The target is a DNA-directed DNA polymerase from an uncultured Caudovirales phage, or possibly one domain of it.

Target sequence: MDEFFVIFSDTDQWYGSFLKENFGHCSVAKKISDDVFIFIDPFTTYVGCYLINSKFISNKLQDSKILYLKKELDKTEKTFSFGITPRTCVSVVKGFLGLEDRRVVTPYGLYQCLRKHGALKLN

Starting binder sequence: QEKEYSFRFNEEDKTFEKKKIIIVAPSGIKIVIGFLDNGKELASKLTEESWKKIDEVVNRVIRIEDKQYEKQKKFLLFLFFFFFFFFFFQ

All the structures described here, and every gain, loss or tie in affinity, are computational estimates rather than measurements.

Think of the binder mutant Lys30→Trp + Phe75→Thr as neutral for predicted binding relative to the parent, the best design so far. Position 30 lies on the binder's second strand and hydrogen-bonds to target Thr45 and Val47 through its backbone, which tryptophan does just as lysine did, while still resting against target Tyr46. On the second helix, the smaller Thr75 keeps the phenylalanine's contact with target Ile84. The starting design remains the parent.

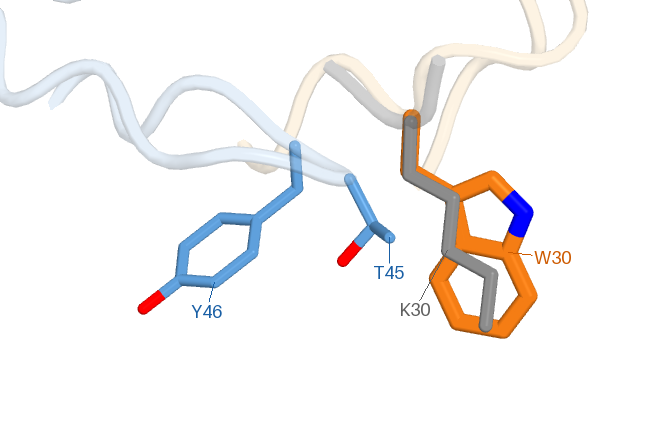
Binder Lys30→Trp beside target Thr45 and Tyr46, with the old side chain in gray, the new one in orange and target residues in blue. The close-ups each come from a single predicted structure, whose polar contacts are dashed; a bond that most other predictions lack is treated as absent in the text.

For the Phe75→Trp mutant, the predicted affinity holds steady. The larger ring meets target Ile84, as the phenylalanine does, and finds no further partner. This loop residue seems to offer a small nonpolar surface that extra bulk cannot exploit, and the parent is unchanged.

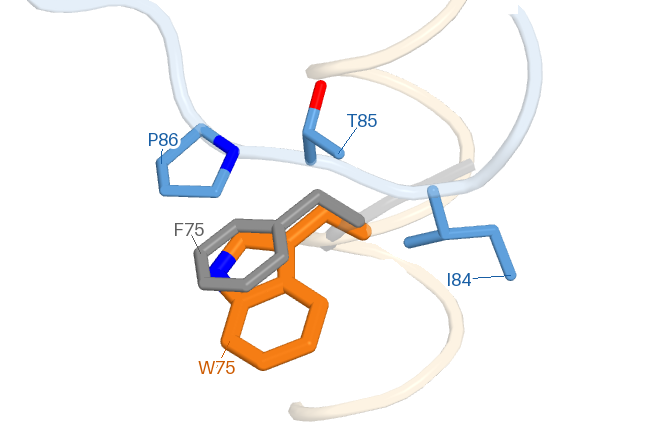
Binder Phe75→Trp with target Ile84, Thr85 and Pro86.

In complex with the target, Lys30→Tyr + Arg63→Lys is computed to be an affinity-neutral change. Tyr30 preserves the backbone hydrogen bonds and the contact with target Tyr46, again suggesting that the main chain matters most here. On the second helix, Arg63 only grazes target Phe80, whereas Lys63 lies against it and forms a salt bridge with target Glu77. Binder Lys67 also pairs with that glutamate, yet the added charge pairs bring no net benefit, and neither substitution is kept.

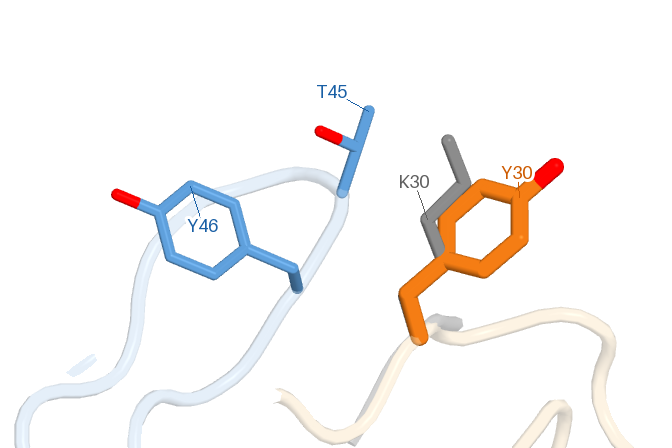
Binder Lys30→Tyr next to target Thr45 and Tyr46.

With Arg60→Val, the modelled complex seems just as tightly bound. From the second helix, the arginine reaches target Leu73 and Phe96 and hydrogen-bonds to the backbone of target Gly95 and Phe96. Valine retains only the nonpolar contact with Phe96. The hydrogen bonds may do little more than repay the cost of taking a charged group out of water. The parent keeps its arginine.

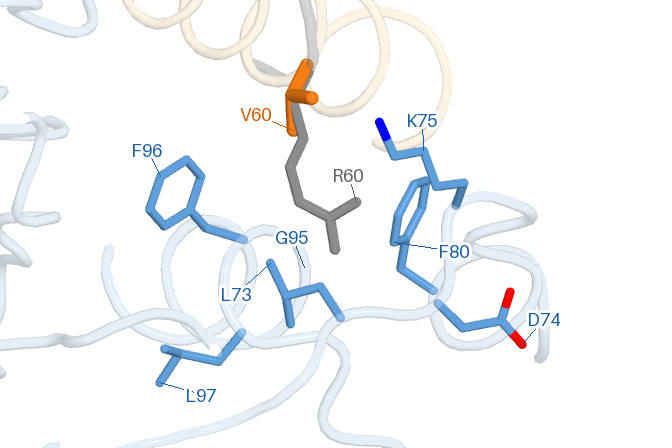
Binder Arg60→Val among target Leu73, Asp74, Lys75, Phe80, Gly95, Phe96 and Leu97.

The Asp37→Glu mutant is expected to keep the affinity of the parent. An extra methylene lets this loop residue settle against target Phe56, which the aspartate only brushes, while binder Phe7 loses touch with target Leu51. A carboxylate has little to offer an aromatic ring, which may be why the closer approach yields nothing worth retaining.

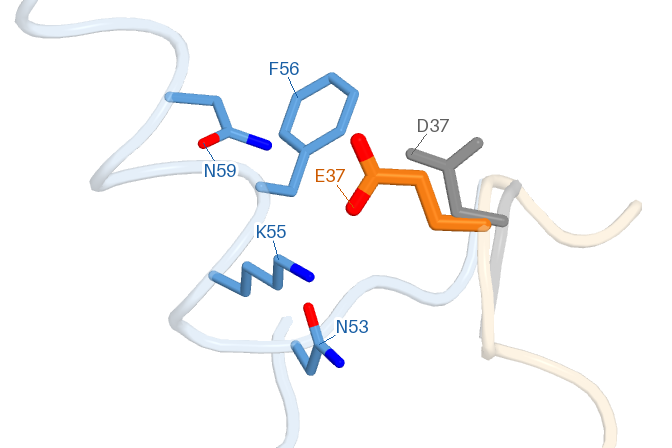
Binder Asp37→Glu near target Asn53, Lys55, Phe56 and Asn59.

Think of Leu36→Arg as a predicted upgrade to binding. In the loop just after the second strand, leucine contacts target Phe39, Tyr50, Ile52 and Phe56, and its backbone hydrogen-bonds to target Leu51. Arginine gives up Phe39 but keeps the rest. Its long aliphatic stem can stand in for leucine, and its guanidinium group may suit the aromatic faces of Tyr50 and Phe56. The neighboring first helix also adjusts: binder Leu42 trades target Val36 for Leu51, and binder Lys45 gains a salt bridge with target Asp35, so part of the benefit may be indirect. This mutant becomes the parent.

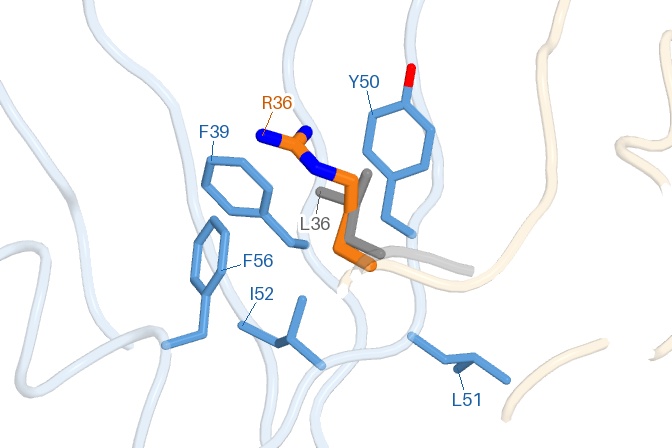
Binder Leu36→Arg with target Phe39, Tyr50, Leu51, Ile52 and Phe56.

For the Ile31→Pro + Ile54→Val mutant, the computed affinity declines. Pro31 sits closer to target Val47 than the isoleucine did, but adjacent binder Lys30 loses its backbone hydrogen bonds to target Thr45 and Val47 and its contact with Tyr46. Proline, with its constrained backbone and no amide hydrogen, plausibly distorts the strand pairing. On the second helix, the shorter Val54 still reaches target Ile32 but no longer Leu51. Either loss could contribute, and both substitutions are discarded.

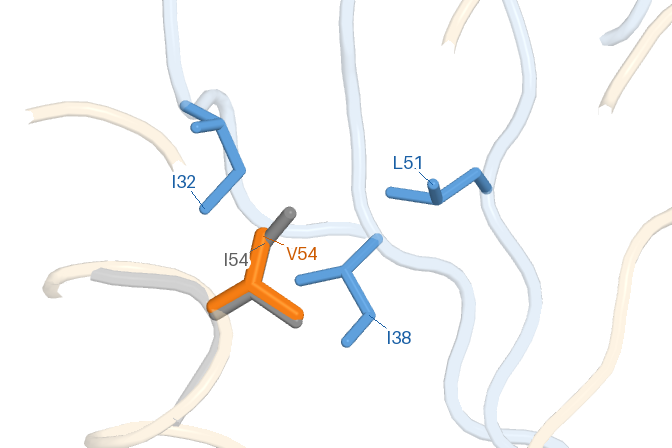
Binder Ile54→Val facing target Ile32, Ile38 and Leu51.

Within the complex, Phe35→Lys + Arg63→Lys is predicted to be an affinity-reducing change. Lys35, at the end of the second strand, still contacts target Leu51, but places a charge where an aromatic ring covered a nonpolar side chain. In this parent Arg63 forms a salt bridge with target Glu77, which Lys63 hardly reaches, and the bridge from binder Lys45 to target Asp35 also disappears. The earlier tolerance of Lys63 casts suspicion on position 35, but that was a different parent with a different accompanying substitution. The pair is dropped.

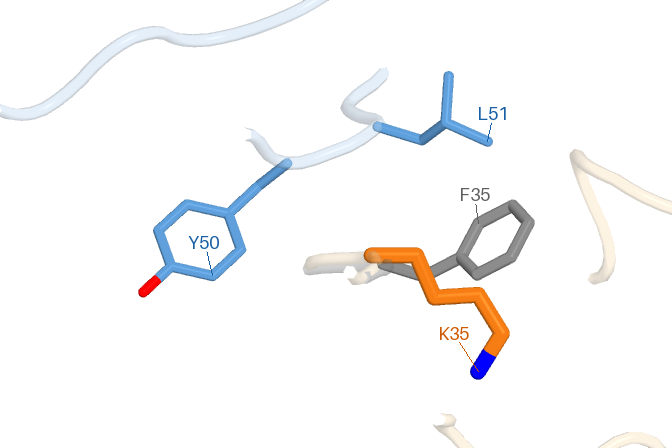
Binder Phe35→Lys beside target Tyr50 and Leu51.

With Val58→Arg, the complex seems more loosely bound in the prediction. Valine on the second helix makes only glancing contact with target Ile38, and arginine does no more with target Cys49. Farther along the helix, binder Phe75 loses target Pro86. These small differences do not explain the decline, though a long, charged side chain may fit poorly beside the nonpolar face of the target's sheet. Val58 stays.

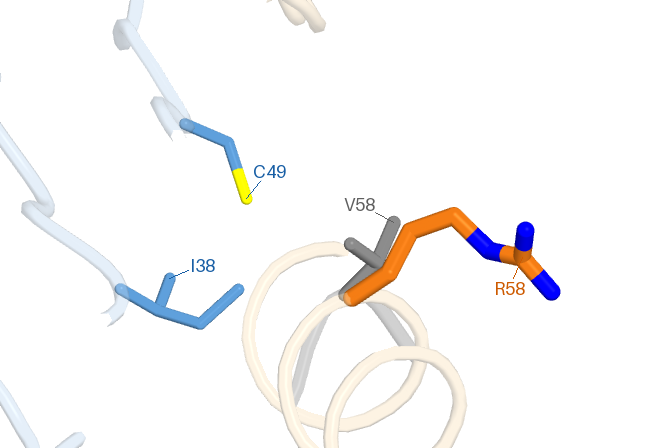
Binder Val58→Arg near target Ile38 and Cys49.

The Glu2→Leu mutant is predicted to match the parent's affinity. Neither residue makes a lasting contact with the target from this loop at the binder's amino terminus, and the substitution is not adopted. Binder Phe75 and Phe78 lose their contacts with target Pro86 and Ile84, respectively, at no evident cost, which suggests that these contacts are marginal.

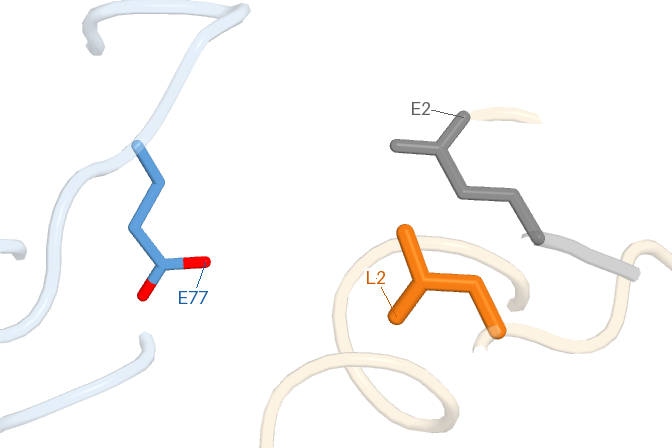
Binder Glu2→Leu with target Glu77.

Think of Phe78→Leu as a neutral substitution for modelled binding. Far along the second helix, the phenylalanine rests on target Ile84, while the smaller leucine scarcely reaches it. As at position 75, covering this isoleucine with a large ring appears to be optional. The parent stands.

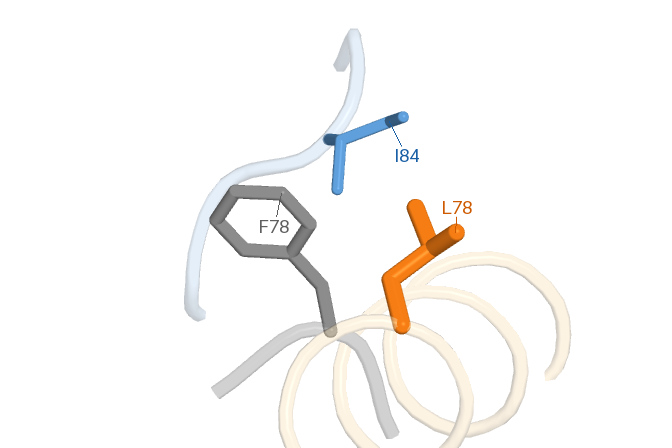
Binder Phe78→Leu next to target Ile84.

For the Leu42→Thr mutant, the expected affinity is essentially unchanged. Leucine on the first helix touches target Leu51, Ile52 and Asn53; threonine keeps Leu51, gives up the other two and picks up target Val36. Its methyl group may supply enough nonpolar surface for this site, but with no advantage it is not carried forward.

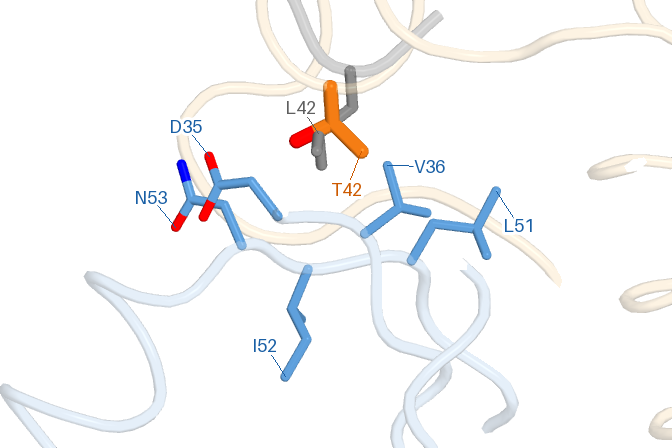
Binder Leu42→Thr among target Asp35, Val36, Leu51, Ile52 and Asn53.

For the bound binder, Arg36→Val + Ile54→Met is computed to reduce affinity. Val36 has the same partners as arginine, target Tyr50, Ile52 and Phe56, and keeps the backbone hydrogen bond to Leu51, although so short a side chain probably covers the aromatic rings less fully. Met54 holds on to target Leu51 but exchanges Ile32 for Ile38. The two effects cannot be separated, and the parent retains Arg36 and Ile54.

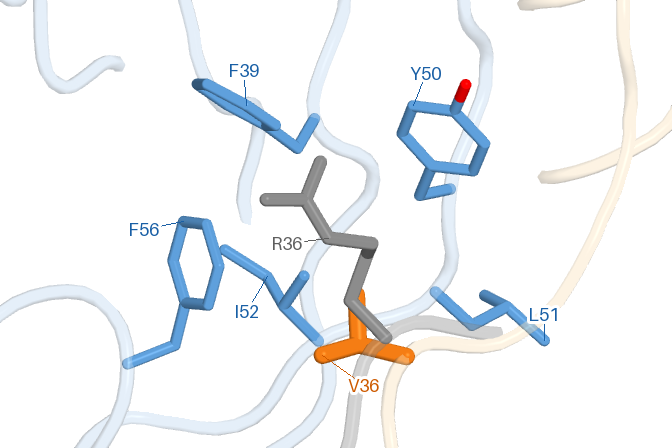
Binder Arg36→Val with target Phe39, Tyr50, Leu51, Ile52 and Phe56.

With Asn10→Thr + Ser50→Asp, the predicted complex seems as tightly bound as before. Loop position 10 has no stable contact with the target in either form. At the start of the second helix, Ser50 skims target Ile32 and Ser33, and Asp50 makes firmer contact with Ile32. An acidic group would be expected to gain little from an isoleucine, and neither substitution is retained.

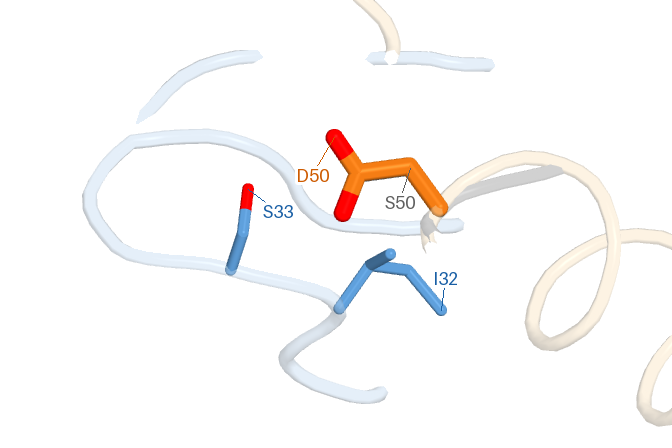
Binder Ser50→Asp near target Ile32 and Ser33.

The Gly39→His + Lys71→Glu mutant is predicted to gain affinity for the target. The contacts do not show why. Position 39, on the first helix, makes no persistent contact as glycine or histidine. On the second helix, Lys71 lightly touches target Phe80, Gly83 and Thr85, and Glu71 only grazes Gly83. Replacing a flexible glycine could steady the first helix, and the charge reversal could improve the electrostatic balance, but neither idea is tested alone. Both substitutions join Arg36 in the new parent.

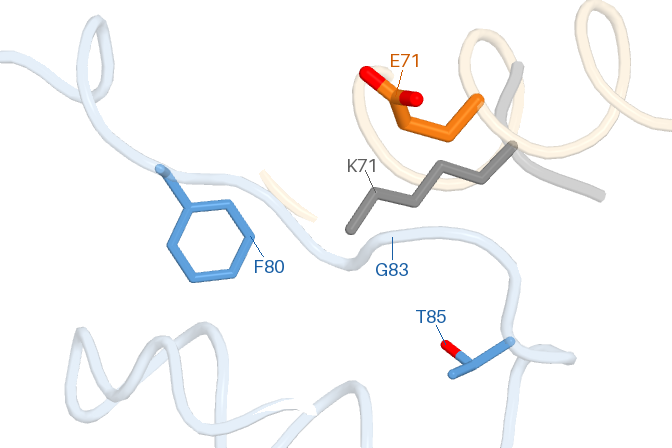
Binder Lys71→Glu with target Phe80, Gly83 and Thr85.

Think of Ile33→Val + Lys67→Arg as making no appreciable difference to predicted binding. Both residues at strand position 33 make only slight contact with target Cys49. On the second helix, arginine lies against target Phe80 and Phe82 just as lysine does, presumably because either long side chain can span the rings. Binder Val32 loses target Tyr46 without a net penalty, and the parent stays the same.

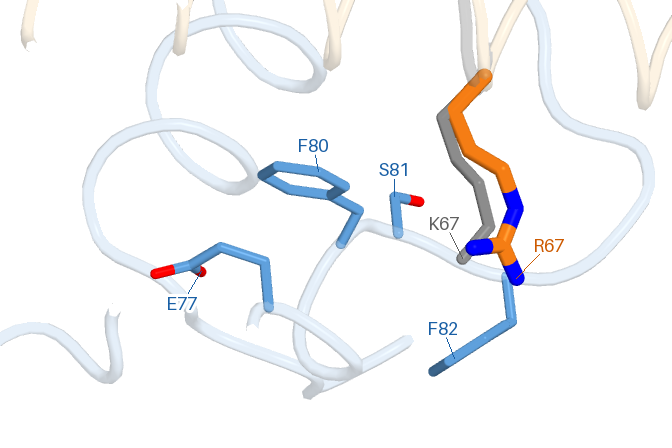
Binder Lys67→Arg beside target Glu77, Phe80, Ser81 and Phe82.

For the Asn38→Glu mutant, the modelled affinity falls. The loop residue itself is peripheral: asparagine just reaches target Asn53, and glutamate just reaches target Phe56. Its neighbors, however, rearrange. Binder His39 gains contact with target Ile52 and a hydrogen bond to Asn53, while binder Arg36 loses its backbone hydrogen bond to target Leu51 and binder Ile31 leaves target Val47. The new contacts seem a poor exchange for fraying the end of the strand pairing, and Asn38 stays.

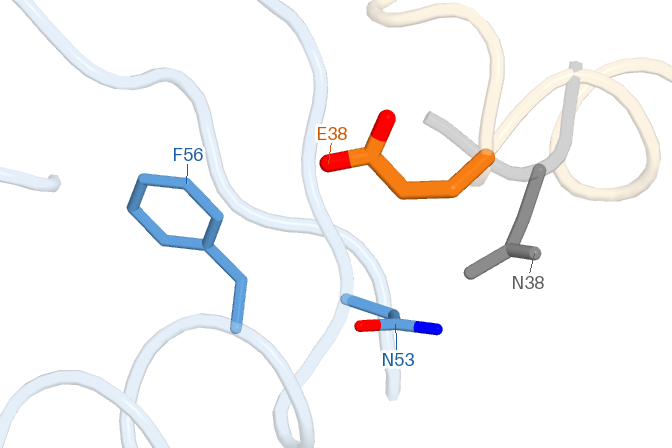
Binder Asn38→Glu near target Asn53 and Phe56.

In the complex, Lys20→Glu + Lys74→Ser is predicted to be affinity-neutral. Neither loop position 20 nor helix position 74 engages the target before or after substitution. A few contacts appear elsewhere, including binder Val32 with target Tyr50, without altering the outcome. Removing positive charge from the binder is thus not enough in itself, and the parent is kept.

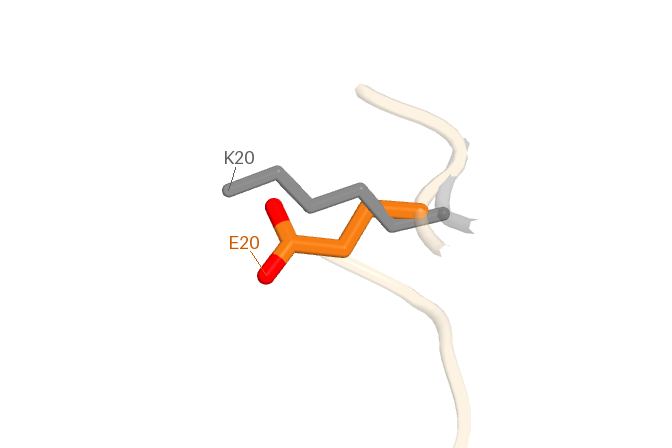
Binder Lys20→Glu, with no target residue close enough to be drawn.

With Arg36→Asp + Phe75→Arg, the computed complex seems more loosely bound. Asp36 loses everything the arginine had: the contacts with target Tyr50, Ile52 and Phe56 and the backbone hydrogen bond to Leu51. Arg75 keeps target Ile84 and adds hydrogen bonds to the backbone of target Gly83 and Thr85. Because position 75 has tolerated other residues, the likelier cause is the short, negatively charged aspartate at an aromatic and nonpolar patch, although the pair does not isolate it. Neither substitution is kept.

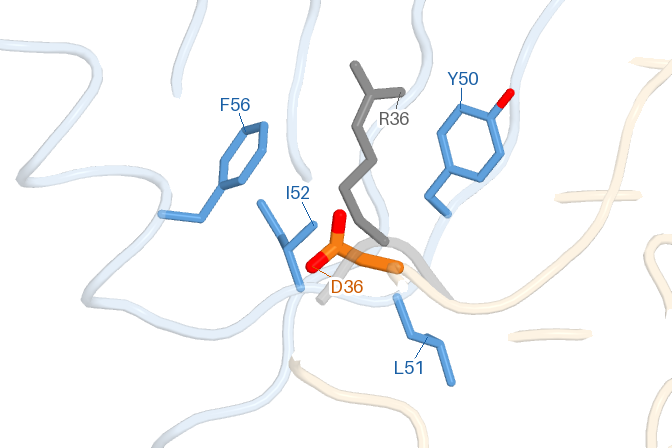
Binder Arg36→Asp with target Tyr50, Leu51, Ile52 and Phe56.

The best design overall carries Leu36→Arg + Gly39→His + Lys71→Glu. It is predicted to bind better than the starting design, and its interface is modelled with confidence.

Final binder sequence: QEKEYSFRFNEEDKTFEKKKIIIVAPSGIKIVIGFRDNHKELASKLTEESWKKIDEVVNRVIRIEDKQYEEQKKFLLFLFFFFFFFFFFQ

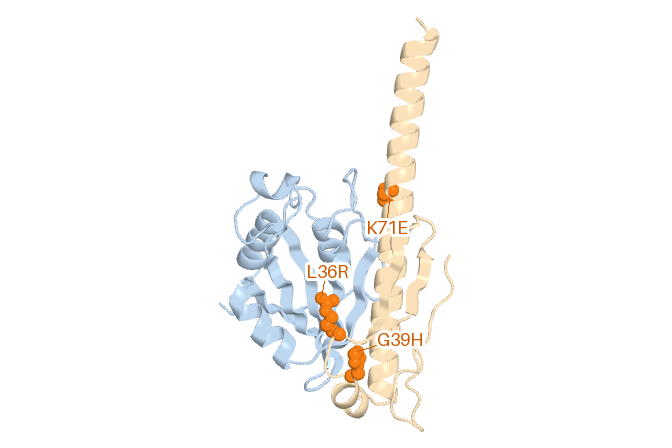
The whole final complex, with the target in pale blue, the binder in pale orange and the side chains that differ from the start as orange spheres.

The predictions favor a binder that extends the target's sheet, with backbone hydrogen bonds from binder positions 30, 32, 34 and 36 to target Thr45, Val47, Cys49 and Leu51. Position 30 accepts lysine or a large aromatic residue, but every mutant that breaks part of this pairing fares worse, which argues against proline at 31 and glutamate at 38. At position 36 they favor a long side chain, best of all arginine among those tried, against target Tyr50, Ile52 and Phe56. Valine and aspartate there appear only in pairs with weaker predicted binding.

Beside the strand, the models favor nonpolar cover for the target's sheet and Phe96. Binder Phe35 meets target Leu51, Ile54 meets Ile32 and Leu51, and Val57 and Val61 between them reach Ile38, Ile40, Val47, Cys49 and Phe96. Arginine at 58 is disfavored, as, less certainly, are lysine at 35 and valine or methionine at 54. Salt bridges from binder Lys45, Arg63 and Glu65 to target Asp35, Glu77 and Arg87, respectively, border this core, although Val57, Val61, Lys45 and Glu65 are never varied. His39 and Glu71 are favored as a pair, for reasons the contacts leave open. Positions 42, 60, 67, 75 and 78 tolerate substitution, and extra bulk or extra contacts at the rim seldom improve predicted affinity.